Researcher: The target is a DUF6922 domain-containing protein from Pirellulales.

Target sequence: MPELLRPLFWDCEFDQLSWQEHRDFVTRRILSVGTWESICWLRTRLSDSALREWIERRQGRGLSAQQLRFWELVLDLPSKMVDTWLVSPGRSTWQESSRG

Starting minibinder: MSSEVKAMMLLIFMALLDYSDASEEEIEEFLEENEEEIAELIENGDVDGLEELVREYFPEFSLEHFDKVFRNGISPESYERAKKFLERLR

The two are predicted to dock like this:
Amino acid sequence: MPELLRPLFWDCEFDQLSWQEHRDFVTRRILSVGTWESICWLRTRLSDSALREWIERRQGRGLSAQQLRFWELVLDLPSKMVDTWLVSPGRSTWQESSRG
Amino acid sequence: MSSEVKAMMLLIFMALLDYSDASEEEIEEFLEENEEEIAELIENGDVDGLEELVREYFPEFSLEHFDKVFRNGISPESYERAKKFLERLR
């Protein structure tokens, strides 16, 4: 993993992280708190369609409403689908339930 | 226009709209007048040149505005305006 990502993984052993073994964790972290440079790196590893599918598979969990609206426009996600995610009972119940 | 150029113009639009004092009209005029230069800078990977171009029109801009968009997202108002802008790029 490139050194530019190290500041984003302050809470774990960065030298033990790998893209091949920790893809979902790394993707989630970069999308949540990443810089433009870290986002550019992520997009060299995931195509736009793969990134779109990753977000869709999680129904936008892990991203705020305002972050989801940004990615909707950039990745051409259906607005009605994002609308559905944002009003999902799972998002309001327990407020960030860890059961995902 | 390529999808990369569209994505960059959209990113500049949203970053200036939510995180600067620029008006929507000023941002749209800048993007429409400079589309070809923006496309050339993207094609060459000239990130510093892109920042310099935007700063000629909006002196407070920096690439950190992009970081704010990624971390905080965009406001509901900017989302609606960005949607309309994107439709006009076609």

Modeller: Every structure and effect on binding here is a model's prediction, and nothing is measured.

Researcher: Would swapping the starting design for the Y79L variant improve binding?

Modeller: No, it is a predicted setback. Binder Tyr79, in helix 5, lies against target Arg69, Glu72 and Leu73 and hydrogen-bonds to Glu72. Leucine keeps only the Arg69 contact, probably because it lacks the ring's reach and hydroxyl.

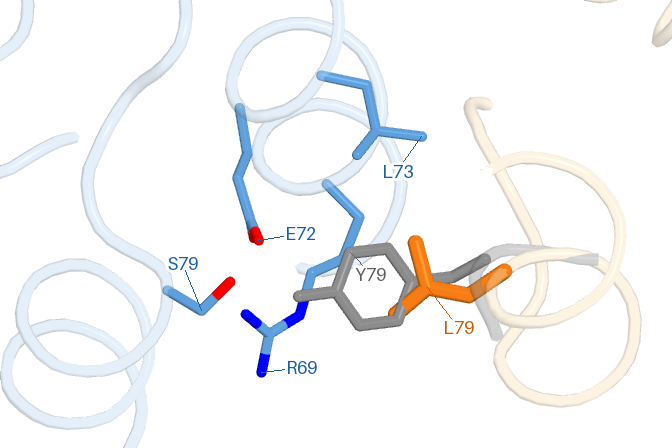
Y79L beside target Arg69, Glu72 and Leu73, with the old side chain gray, the new one orange and target residues blue. These views use one predicted model apiece and draw its polar contacts as dashes; the text follows the consensus of the predictions, so the two can differ.

Researcher: How does Y79A compare with the starting design?

Modeller: It falls far short in predicted affinity. Alanine only grazes target Arg69 and Leu73, and binder Ile74 loses its hold on target Gln66 and Arg69. The tyrosine may also help seat the neighbouring loop.

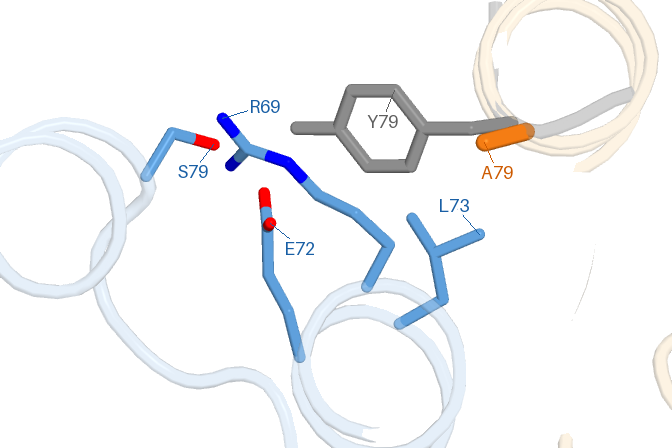
Y79A beside target Arg69, Glu72 and Leu73.

Researcher: Is I74Q with Y79R a gain or a loss?

Modeller: A large predicted loss. Binder Ile74 rests on target Arg69 and Phe70 and shares a backbone hydrogen bond with Gln66, whereas glutamine hardly engages. Binder Arg79 reaches target Arg69 but gives up Glu72 and Leu73. Polar replacements seem ill suited to this partly hydrophobic patch, though the blame cannot be divided.

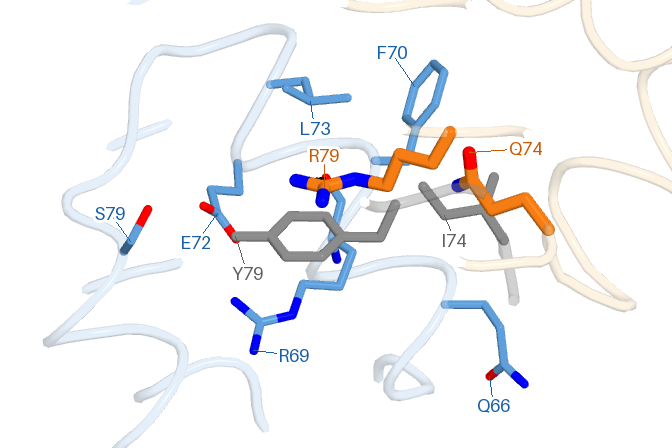
I74Q and Y79R beside target Gln66, Arg69, Phe70, Glu72 and Leu73.

Researcher: What is the effect of I74V?

Modeller: Neutral, as modelled. Valine keeps the backbone bond to target Gln66 and the packing against Arg69 and Phe70, so isoleucine's extra carbon appears dispensable. The starting sequence remains the working design.

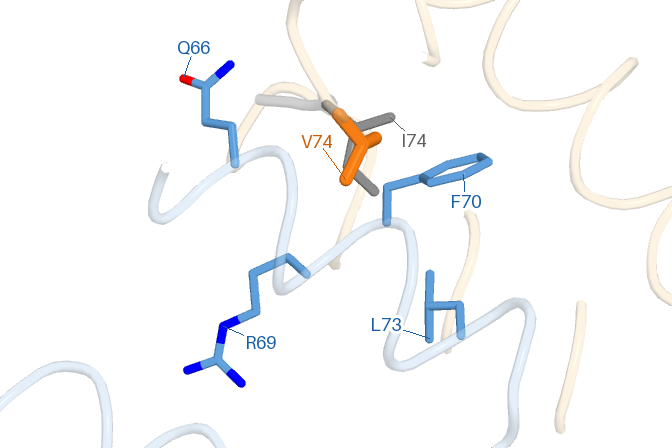
I74V beside target Gln66, Arg69 and Phe70.

Researcher: Would F70L with I74P improve the working design?

Modeller: Yes, a predicted improvement, and both mutations carry forward. In helix 4, binder Leu70 retains the phenylalanine's contacts with target Trp36, Ile39, Phe70 and Gln67, but not Trp71. Binder Pro74 stays on target Phe70 while releasing Gln66 and Arg69. Helix 1 gains hydrogen bonds, from binder Ser3 to target Arg43 and from binder Lys6 to the backbone of target Leu73 and Val74. A smaller side chain and stiffer loop may let the binder settle differently, but this variant cannot separate their effects.

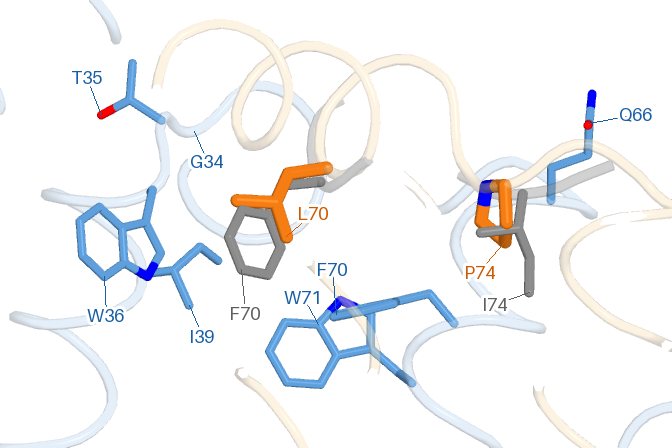
F70L and I74P beside target Trp36, Ile39, Gln66, Phe70 and Trp71.

Researcher: How does R71V compare with the new working design?

Modeller: It matches closely in predicted affinity. Binder position 71 bonds to target Gln67 through its backbone, which valine can do too. Added packing against target Val33 brings no evident benefit, so arginine stays.

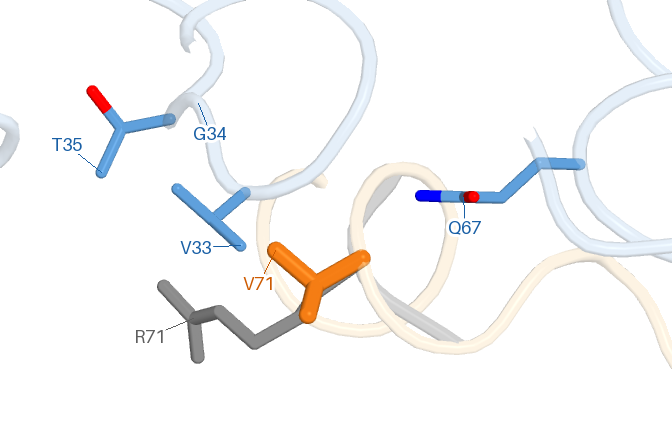
R71V beside target Val33 and Gln67.

Researcher: Is L10A a gain or a loss?

Modeller: A computed loss. Binder Leu10, in helix 1, covers target Leu73 and Val74, and alanine seems too short to do so. Binder Lys6 also lets go of Val74. A new salt bridge from binder Lys83 to target Glu72 apparently cannot compensate.

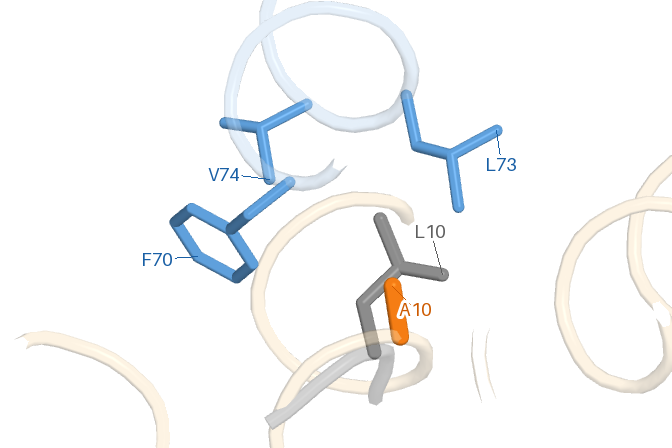
L10A beside target Leu73 and Val74.

Researcher: What is the effect of K83R?

Modeller: Neutral, by prediction. Arginine leans on target Leu73 as the helix 5 lysine does, and losing the hydrogen bond to target Ser79 seems to cost little. Lysine stays.

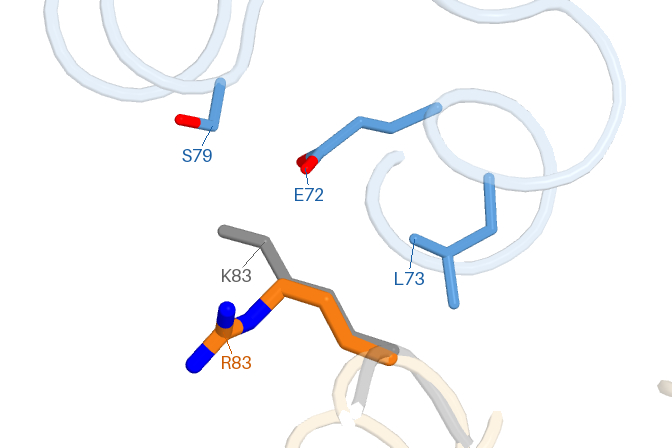
K83R beside target Leu73 and Ser79.

Researcher: Would switching to S75A improve binding?

Modeller: No, the modelled change is lateral, and it is not kept. Either residue in this binder loop merely brushes target Gln66. Binder Pro74 picks up a backbone hydrogen bond to Gln66, without apparent advantage.

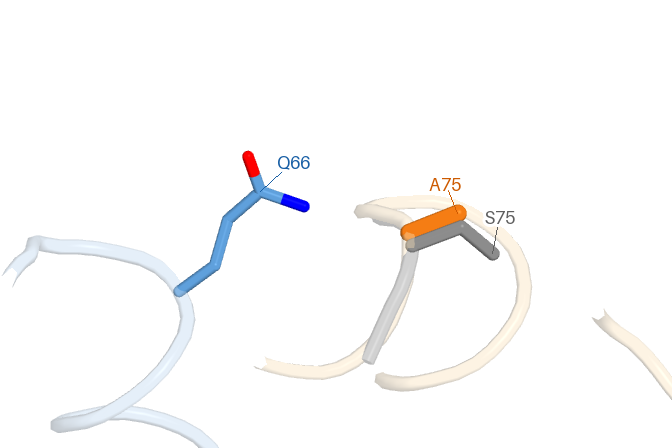
S75A beside target Gln66.

Researcher: How does D67Y with P74L compare?

Modeller: It is predicted to fall far short. Binder Asp67, in helix 4, touches target Thr35 and hydrogen-bonds to the Trp36 backbone, a good role for a small carboxylate. Tyrosine only skims target Val33. Binder Leu74 pairs backbones with target Gln66 and contacts Arg69 and Phe70, but binder Lys6 loses its bonds to the target backbone. Removing aspartate is a plausible cause, though neither mutation is tested alone.

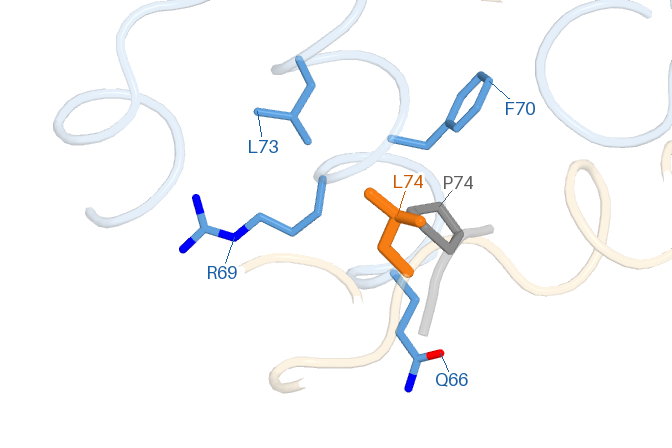
P74L beside target Gln66, Arg69 and Phe70.

Researcher: Is the reversal L70F a gain or a loss?

Modeller: A large predicted loss. Phenylalanine keeps leucine's contacts and regains target Trp71, yet binder Ser3 loses its bond to target Arg43. This isolates leucine's value when binder Pro74 is present. The rigid ring may alter how helix 1 meets the target.

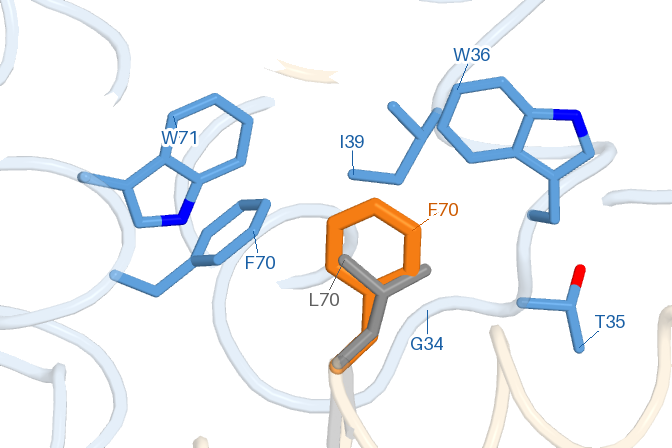
L70F beside target Trp36, Ile39, Phe70 and Trp71.

Researcher: What is the effect of M8V?

Modeller: Positive, as computed, and it joins the working design. Methionine and valine at this helix 1 position both sit against target Trp36, so the contacts do not explain the gain.

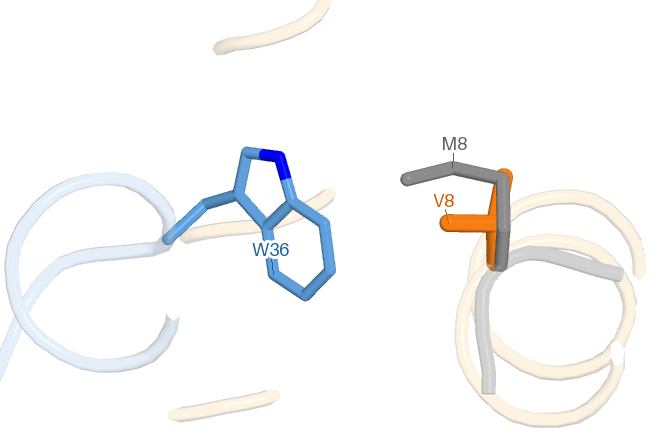
M8V beside target Trp36.

Researcher: Would K83R improve this updated design?

Modeller: No, it is again a predicted lateral change. Arginine preserves the contact with target Leu73 and drops the bond to target Ser79, and it is not adopted.

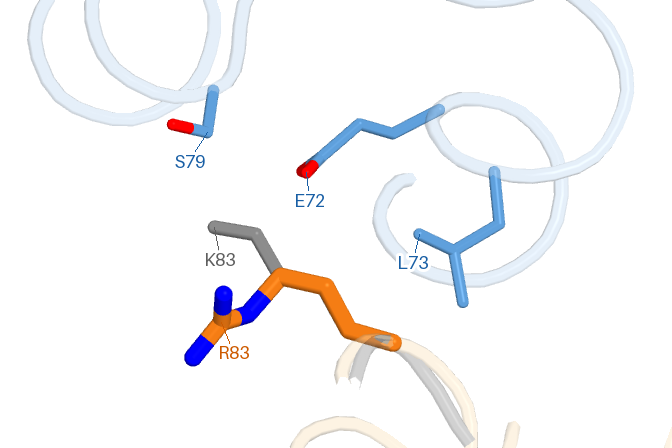
K83R beside target Glu72, Leu73 and Ser79.

Researcher: How does V47D with K83R compare?

Modeller: It closely matches the working design in modelled affinity. Binder Val47, in helix 3, now has no stable target contact, and aspartate scarcely reaches target Trp36, which may be why the charge is tolerated. Binder Arg83 behaves as before. Neither is kept.

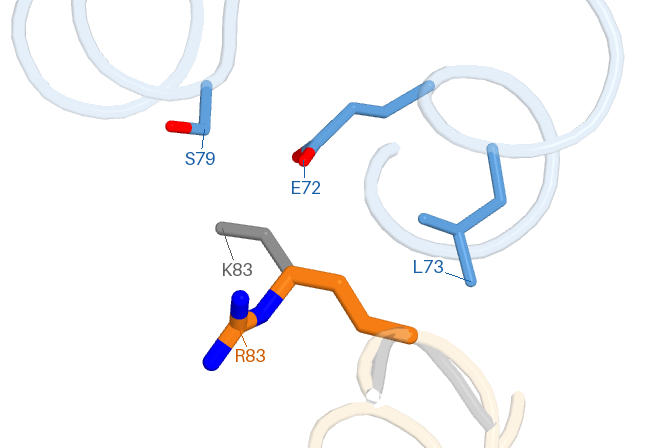
K83R near target Glu72, Leu73 and Ser79.

Researcher: Is L70F with P74I a gain or a loss?

Modeller: A large computed loss. The original residues add packing, binder Phe70 on target Thr35 and binder Ile74 on target Arg69, but binder Lys6 loses its bonds to the backbone of target Leu73 and Val74. Again, more local contact seems to come at the expense of helix 1.

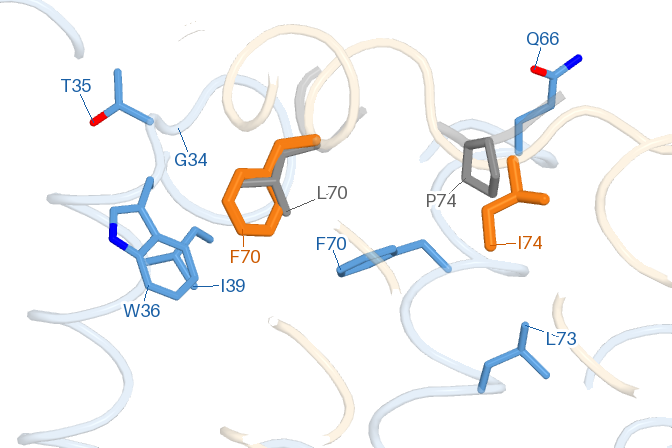
L70F and P74I beside target Thr35, Trp36, Ile39, Gln66 and Phe70.

Researcher: What is the effect of M14F with L70M?

Modeller: Neutral in the prediction, so neither carries forward. Binder position 14 meets target Phe70 either way. Binder Met70 keeps leucine's contacts and adds target Trp71. Touching Trp71 is therefore unlikely to be phenylalanine's problem at binder position 70, where a flexible chain may fit more easily than a ring.

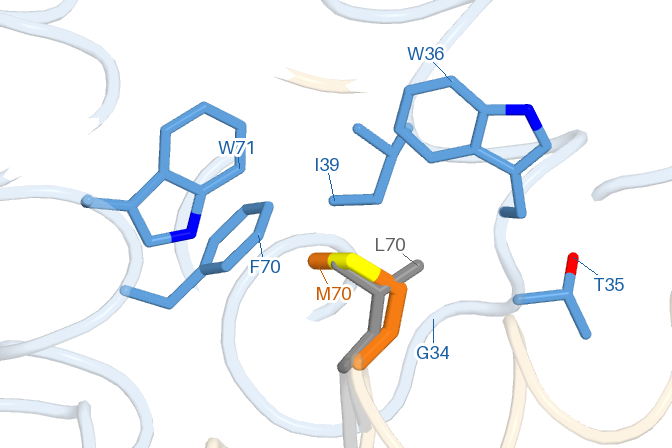
L70M beside target Trp36, Ile39, Phe70 and Trp71.

Researcher: Would L10Y with L86K improve binding?

Modeller: No, a setback is expected. Binder Tyr10 still covers target Leu73 and Val74. Binder Lys86 replaces a marginal contact with a hydrogen bond to the Leu73 backbone and a salt bridge to target Asp76. However, binder Lys6 loses its grip on Leu73 and Val74, perhaps displaced by the larger ring or the competing lysine.

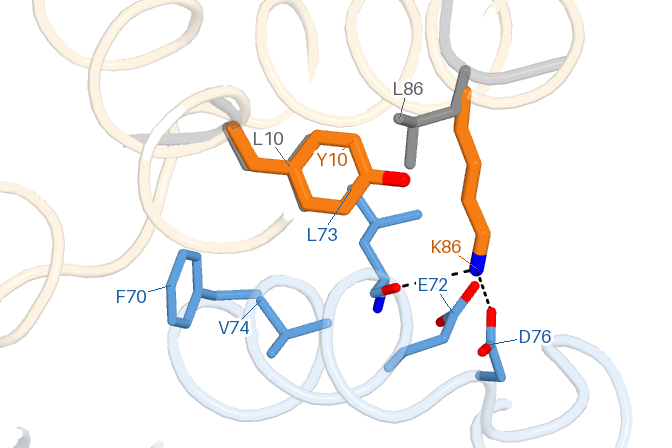
L10Y and L86K beside target Leu73, Val74 and Asp76.

Researcher: How does S3K with G73Q compare?

Modeller: It falls far short in predicted affinity. Binder Ser3 hydrogen-bonds to target Arg43 and Asp48. Lysine instead lies along target Asp48, Val74 and Leu75 and pairs with Asp76. Binder loop position 73 remains peripheral, but binder Arg71 loses target Gln67, and binder Lys6 and Leu10 lose contacts with Val74. Extra bulk at either site could be responsible.

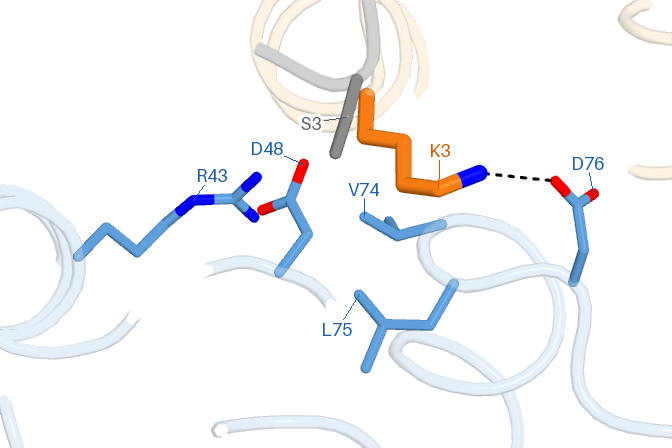
S3K beside target Arg43, Asp48, Val74, Leu75 and Asp76.

Researcher: Is M14F alone a gain or a loss?

Modeller: Neither, a predicted wash. Both hydrophobic side chains reach from helix 1 to target Phe70. Binder Leu86 gains contact with target Leu73, while binder Lys6 and Lys83 lose bonds to target Val74 and Ser79, respectively. Methionine stays.

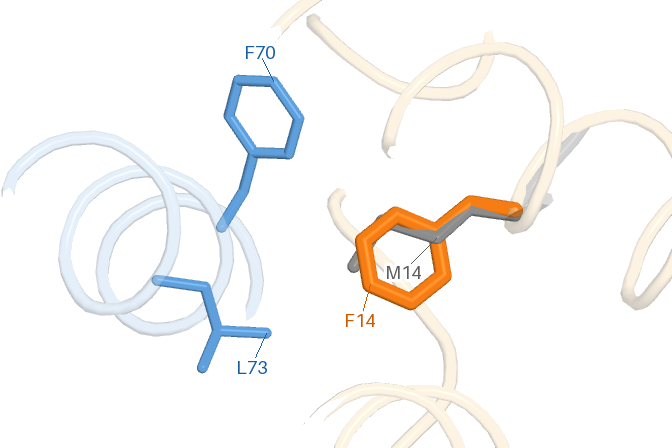
M14F beside target Phe70 and Leu73.

Researcher: Which design is best overall?

Modeller: The one carrying M8V, F70L and I74P, predicted to bind far better than the start.

Its sequence: MSSEVKAVMLLIFMALLDYSDASEEEIEEFLEENEEEIAELIENGDVDGLEELVREYFPEFSLEHFDKVLRNGPSPESYERAKKFLERLR

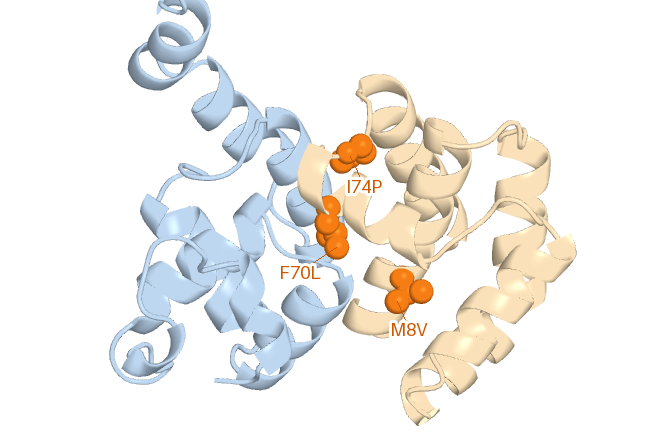
The final complex, with the target pale blue, the binder pale orange and the M8V, F70L and I74P side chains as orange spheres.

Researcher: What does this target want from a binder?

Modeller: The predictions favor hydrophobic cover over target Trp36, Ile39, Phe70, Leu73 and Val74. On the binder, that means leucine at 70, leucine's reach at 10, valine over methionine at 8, and methionine or phenylalanine at 14. Tyrosine at 79 supplies both packing and a hydrogen bond. Proline at 74 works alongside Leu70, though its own contribution is unresolved.

Around that core, they favor the hydrogen bonds of binder Ser3, Lys6 and Asp67, although no variant changes these alone. Binder positions 71, 75 and 83 tolerate the substitutions tried. The predictions argue against phenylalanine at 70, trimming Leu10, replacing Tyr79, and adding contacts at the price of unseating helix 1.